Designing a minibinder against caspase 10

Target, caspase 10 from Boreoeutheria (possibly a single domain): MSFQGQNCIPSSFANDSENFRRRLLAIDSQLGDKEVEQLKFLCQDFISQKKLEKSSSALDVFDHLMAKELLSEQDPFFLAELLYTMKQHLLLKYLSYRKEQVRSLLPTLKKLSPFRNLLYELSESIDTDILKEMSFIVKESLPKVQLETVSSNV

Starting binder: QEFTKEEYKELLNIVEIIRVFVKVAKKKGSKRAKKLIKIAKKLLKKILKIIKREGGKNGDKNSEFEKKIEKIIKEIFQ

All structures and effects on binding here are computed by a model, not measured.

1. The first variant changes the binder's glutamate 7 to aspartate, lysine 28 to aspartate, isoleucine 39 to tyrosine and leucine 43 to isoleucine. The original residues touch, respectively, the target's Phe115, Ile137, Ile130 with Met134, and Leu122. It ranks far lower than the start, and the model cannot place it reliably. Reshaping so many contacts probably spoils the fit, but no single mutation can be blamed.

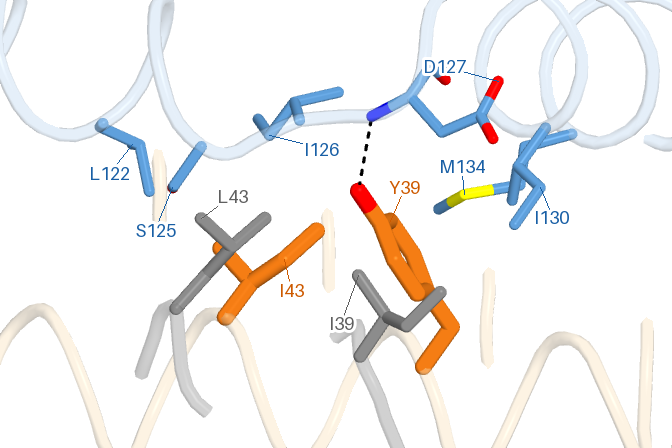
Isoleucine 39 to tyrosine and leucine 43 to isoleucine, with old side chains gray, new ones orange and target residues, including Leu122 and Ile130, blue. Here and below, any dashes link polar atoms that lie close in one sampled model; some don't hold up in repeat predictions, and the text doesn't count them.

2. Next is glutamate 7 to glutamine, where the binder's first helix rests against target Phe115. Computed binding goes down. Glutamine keeps that contact, and binder Lys46 gains a hydrogen bond to target Ser125, so the contacts don't explain the drop.

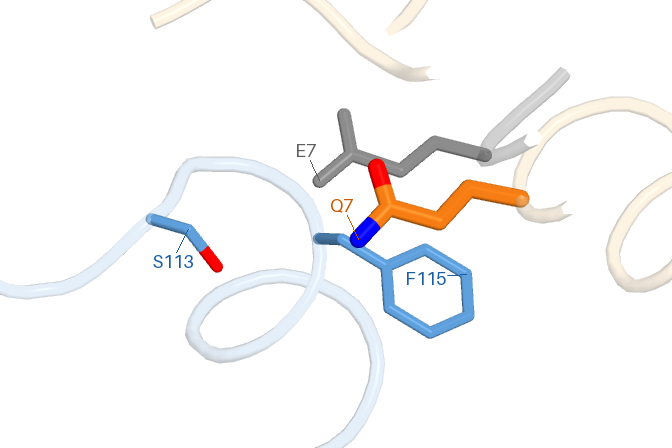
Glutamate 7 to glutamine, beside target Ser113 and Phe115.

3. Phenylalanine 21 to histidine alters a first-helix ring that lies against target Met134, Ile137 and Val138. Predicted binding is sharply reduced, and no dependable binding arrangement emerges. A smaller, more polar ring probably suits this greasy patch poorly.

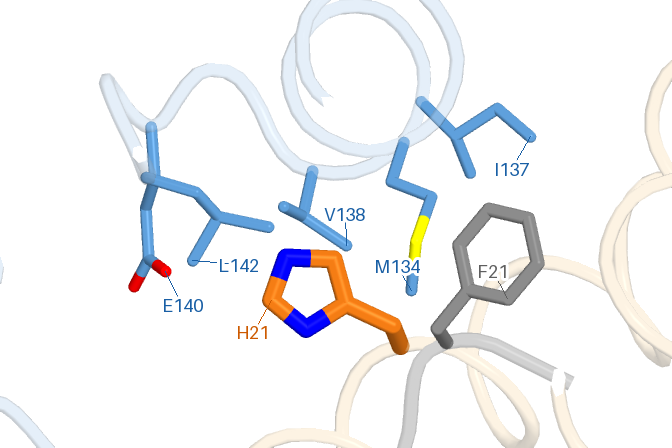
Phenylalanine 21 to histidine, near target Met134, Ile137 and Val138.

4. This variant combines valine 20 to alanine, lysine 28 to tyrosine, arginine 32 to tyrosine and alanine 40 to proline. On the target, the valine touches Leu142, the lysine touches Ile137, the arginine forms a salt bridge with Glu133, and the alanine grazes Met134. The modelled interaction gets weaker. The binder shifts: its Tyr28 meets target Met134 and Val138, its Phe21 leaves that patch for target Leu131, and the salt bridge disappears. Proline may also distort the second helix.

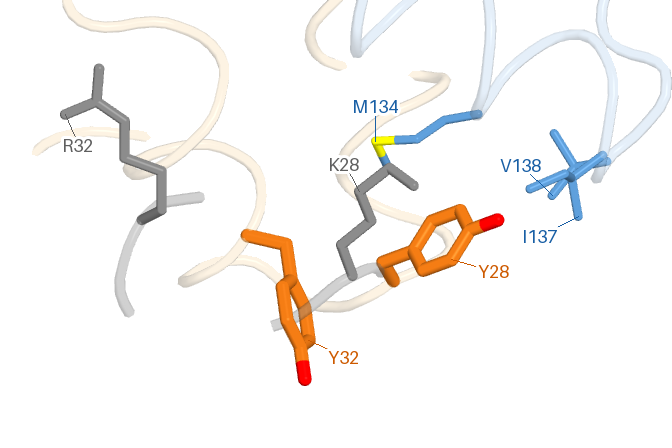
Lysine 28 to tyrosine and arginine 32 to tyrosine near target Met134, Ile137 and Val138, with the old binder overlaid on the new pose.

5. The second helix receives alanine 40 to leucine, leucine 43 to alanine, lysine 46 to isoleucine and glutamate 54 to arginine. The old residues meet target Met134 (lightly), Leu122, Leu122 with Ser125, and Pro114, respectively. Computed binding falls steeply, leaving no trustworthy structure to inspect. Moving bulk from position 43 to 40 may disrupt packing.

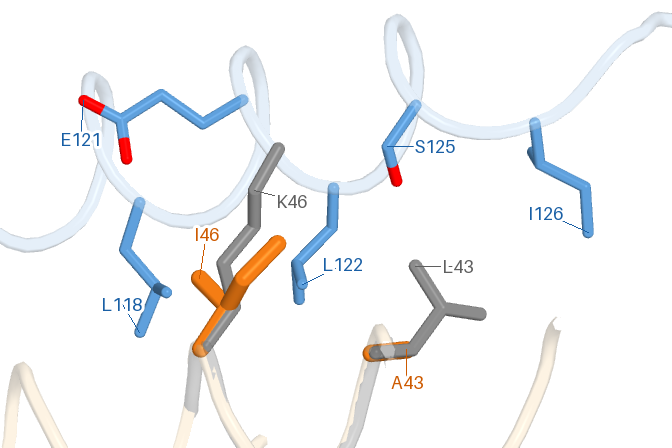
Lysine 46 to isoleucine and leucine 43 to alanine near target Leu122 and Ser125, with the variant overlaid on the earlier pose.

6. Here the mutations are phenylalanine 3 to tyrosine, glutamate 10 to tyrosine, arginine 32 to alanine and leucine 43 to valine. The first two positions share target Phe115, with position 3 also on Pro114, while the others contact target Glu133 and Leu122. The variant ranks much lower, and its placement is uncertain. Losing the salt bridge and shortening the leucine are both plausible costs.

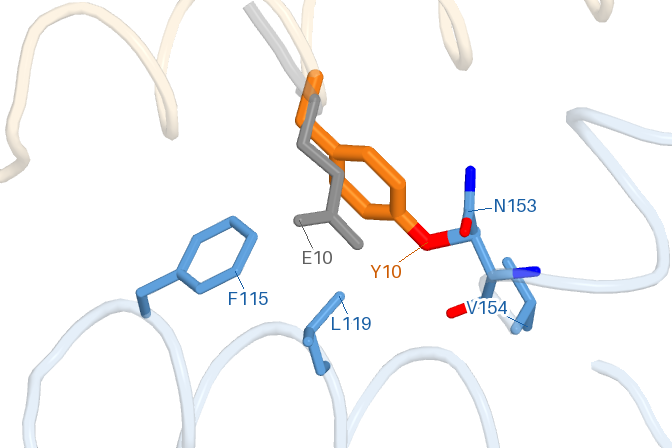
Glutamate 10 to tyrosine, near target Phe115, Leu119 and Asn153.

7. Glutamine 1 to serine shortens the binder's first residue, which touches target Pro114. Predicted binding is essentially unchanged, so the start remains the running best. Serine makes no lasting contact, suggesting that this loop tip contributes little.

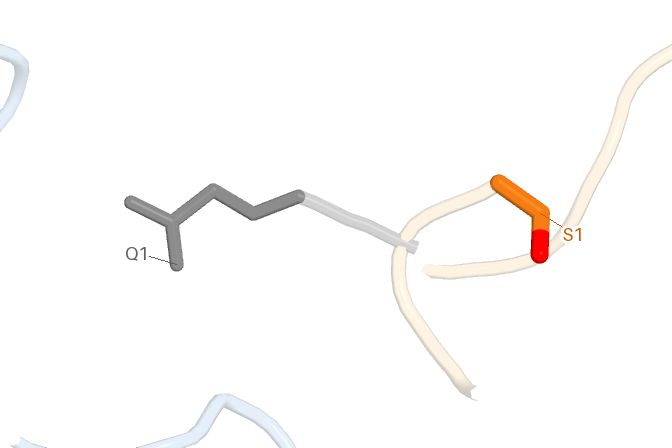
Glutamine 1 to serine, with the old binder overlaid on the new pose and no target residue close enough to draw.

8. Isoleucine 50 to lysine replaces a second-helix residue that leans on target Leu118. The modelled interaction gets much stronger, and this becomes the running best. Lysine keeps that contact and also reaches target Pro114. An unbranched side chain may fit here more easily than isoleucine, which branches next to the backbone and favors helices less.

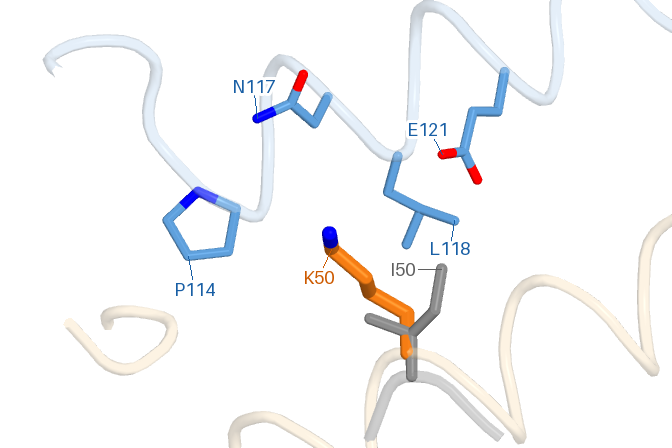
Isoleucine 50 to lysine, near target Pro114, Leu118 and Glu121.

9. Onto that design go isoleucine 14 to leucine and lysine 46 to isoleucine. The old residues brush target Leu119 and sit against target Leu122, respectively. Computed binding goes up, and both mutations carry forward. Binder Ile46 covers target Glu121 and Leu122, while binder Leu14 only skims target Leu122 and Val150. Target Ile126 switches partners from binder Leu43 to Ile39. More nonpolar cover around target Leu122 could explain the gain, though neither mutation is tested alone.

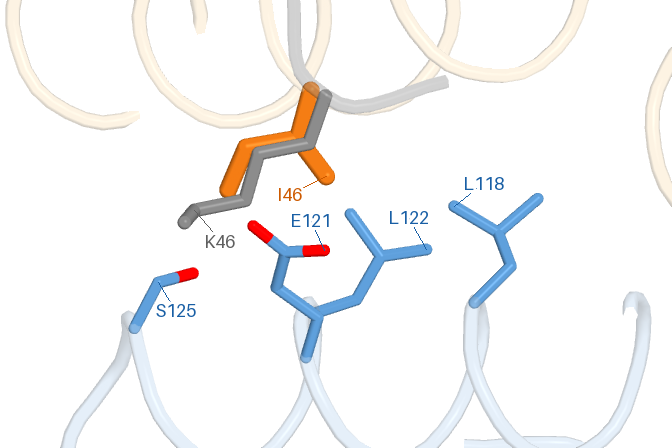
Lysine 46 to isoleucine, near target Glu121, Leu122 and Ser125.

10. Valine 20 to threonine puts a hydroxyl into a side chain touching target Val138 and Leu142. The variant ranks about level with the running best and is not kept. Threonine preserves both contacts, probably because its shape is so close to valine's.

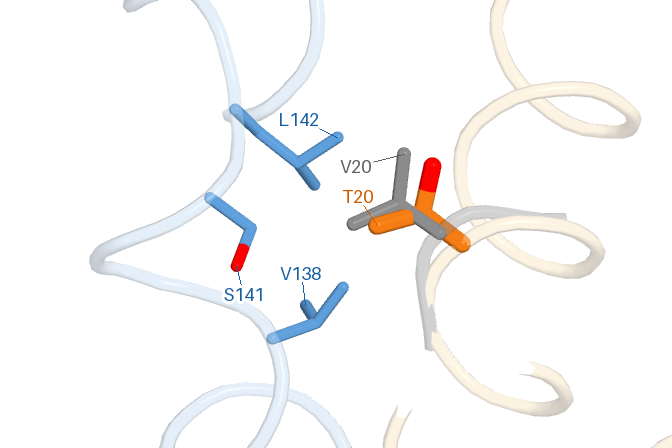
Valine 20 to threonine, beside target Val138, Ser141 and Leu142.

11. Four mutations come together: glutamate 10 to isoleucine, leucine 14 to methionine, lysine 50 to alanine and lysine 61 to proline. Beforehand, position 10 touches target Phe115, 14 skims target Leu122 and Val150, 50 meets target Pro114 and Leu118, and 61 is off the interface. Predicted binding is improved, and all four join the running best. Binder Ile10 now spans target Phe115 and Asn153, and Met14 adds light contacts with target Leu119 and Asn153. Binder Ala50 retains only target Leu118, and Pro61 makes no lasting contact. A nonpolar neighbor for the target's Phe115 ring may help, but the credit cannot be divided.

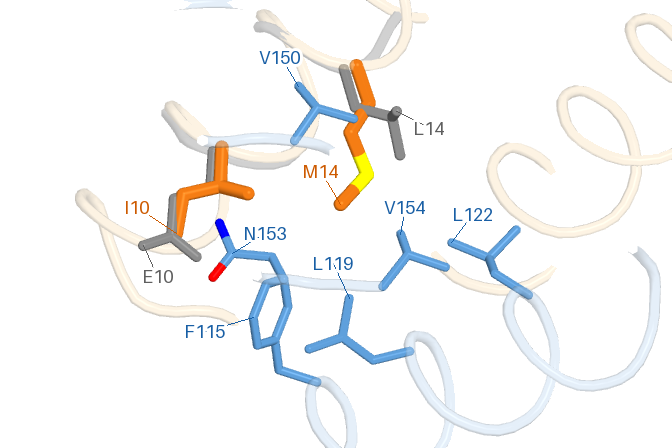
Glutamate 10 to isoleucine and leucine 14 to methionine, near target Phe115, Leu119 and Asn153.

12. Isoleucine 17 to phenylalanine enlarges a first-helix residue that contacts target Leu142, Gln146 and Val150. Computed binding stays about the same, and isoleucine is retained. The ring instead meets target Met134, Ser135 and Val138, apparently trading one patch for another of similar value.

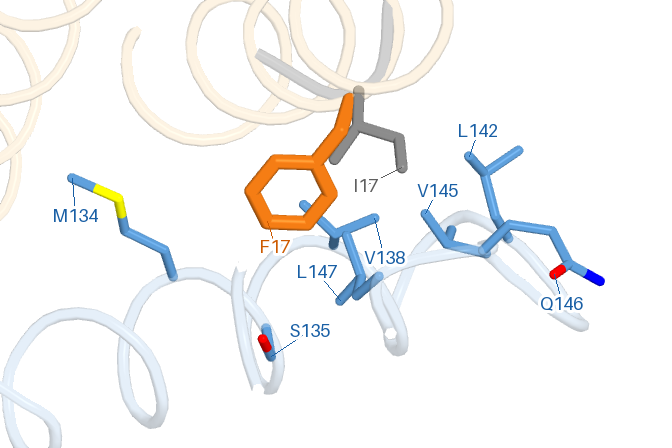
Isoleucine 17 to phenylalanine, among target Met134, Val138, Leu142 and Gln146.

13. This variant carries glutamate 16 to tyrosine, phenylalanine 21 to leucine, leucine 36 to alanine and isoleucine 47 to tyrosine. Their previous target partners are, in order, Gln146 (faintly), the patch of Met134, Ile137 and Val138, then Glu133, and Leu122. The set is predicted to weaken binding greatly. The binder moves, its Leu21 misses target Ile137, and its Ile17 and Val20 lose target Leu142, although Tyr47 adds target Leu118. Shrinking two interface residues while enlarging another may unseat the helices.

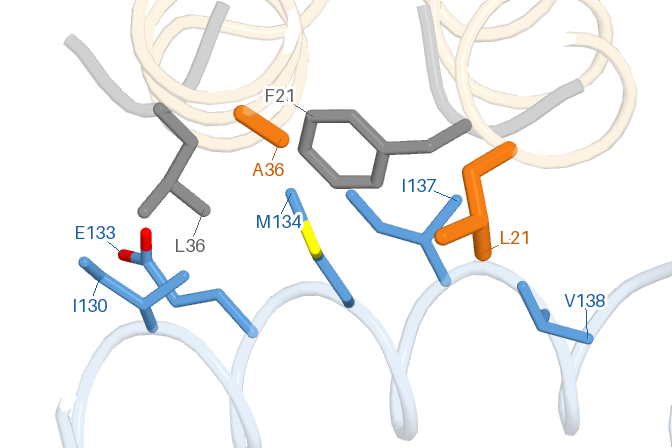
Phenylalanine 21 to leucine and leucine 36 to alanine, near target Glu133, Met134 and Ile137.

14. Isoleucine 46 to glutamine and isoleucine 47 to leucine change two residues on target Leu122, the first of which also touches Glu121. The variant ranks lower. Binder Gln46 gains a hydrogen bond to target Ser125 but loses Glu121, and binder Leu47 makes only glancing contacts. The new bond seemingly does not make up for looser packing.

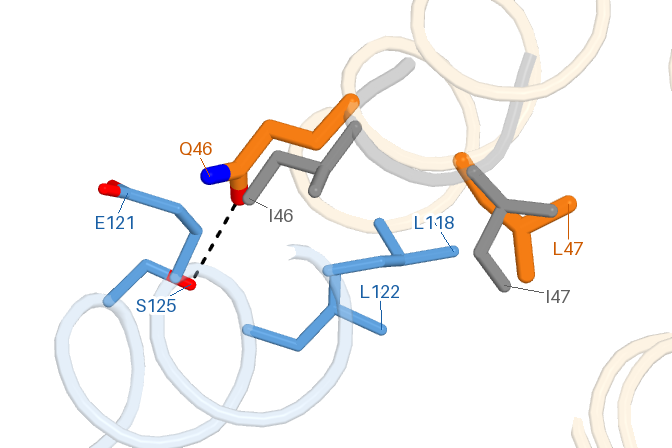
Isoleucine 46 to glutamine and isoleucine 47 to leucine, near target Glu121, Leu122 and Ser125.

15. Phenylalanine 3 to histidine is paired with leucine 43 to isoleucine. The phenylalanine nestles against target Pro114, Phe115 and Leu118, and the leucine against target Leu122 and Ile126. The modelled interaction gets far weaker. Binder His3 no longer holds onto the target, whereas Ile43 keeps both partners, and contacts elsewhere slip. That points toward the lost phenyl ring, though altered branching at 43 may contribute.

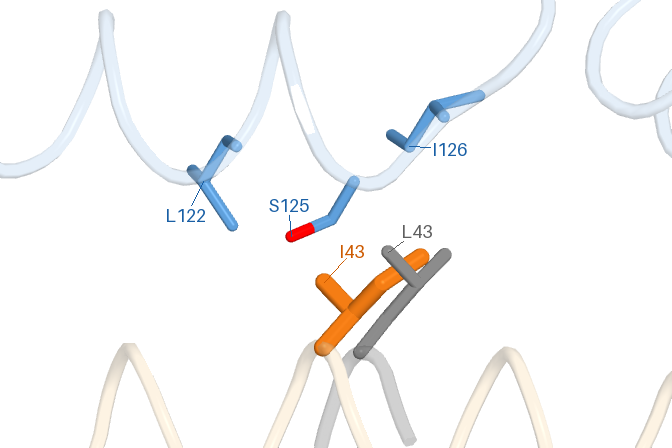
Leucine 43 to isoleucine, beside target Leu122, Ser125 and Ile126.

16. Leucine 43 to tyrosine comes with alanine 50 to lysine. The leucine lies on target Leu122 and Ile126, and the alanine on target Leu118. Predicted binding is greatly reduced. Binder Tyr43 leaves target Leu122 and meets Ser125, Ile126 and Met134, while binder Lys50 touches only target Leu118. Since lysine at 50 did well earlier, the bulky tyrosine is the likelier cause.

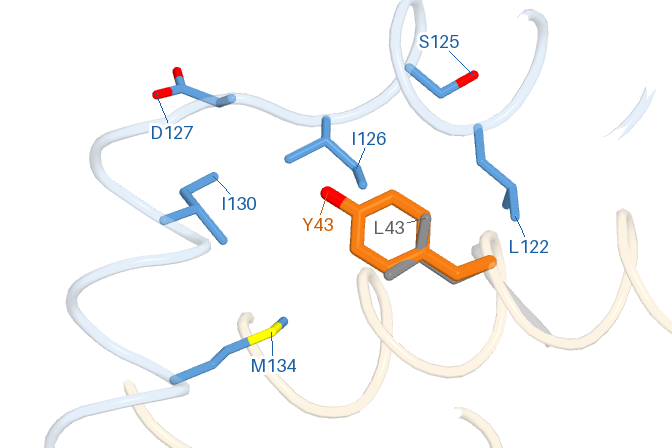
Leucine 43 to tyrosine, near target Leu122, Ile126 and Met134.

The best design overall is variant 11, which ranks far higher than the start and differs from it by Ile10, Met14, Ile46, Ala50 and Pro61.

Final binder: QEFTKEEYKILLNMVEIIRVFVKVAKKKGSKRAKKLIKIAKKLLKIILKAIKREGGKNGDPNSEFEKKIEKIIKEIFQ

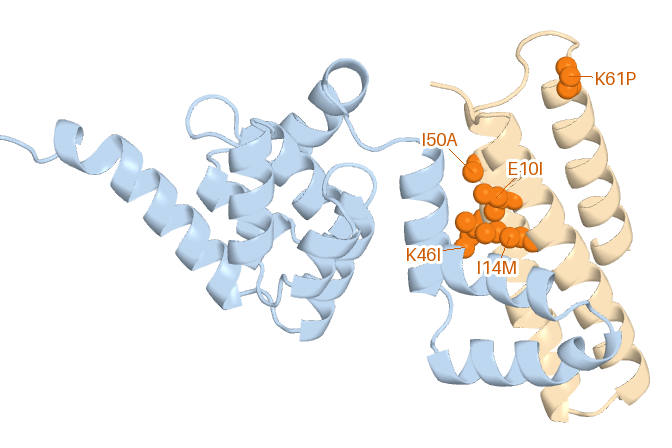
The final complex, with the target pale blue, the binder pale orange and side chains that differ from the start as orange spheres.

Against this target, the predictions favor a largely nonpolar face built from two helices and the loop before them. Binder Phe3, Ile10 and Leu11 gather around target Phe115, and binder Leu43, Ile46 and Ile47 around target Leu122. Binder Phe21 covers target Met134, Ile137 and Val138, while binder Arg32 adds a salt bridge to target Glu133.

Single mutations support phenylalanine over histidine at binder position 21, glutamate over glutamine at 7, and lysine over isoleucine at 50, where the best design has alanine. Serine at 1, phenylalanine at 17 and threonine at 20 are tolerated.

The predictions argue against more polar rings at 21 and probably at 3, and against trading packing at 46 and 47 for a hydrogen bond. They also favor keeping Leu43: every variant that replaces it ranks far lower, although each carries other mutations too.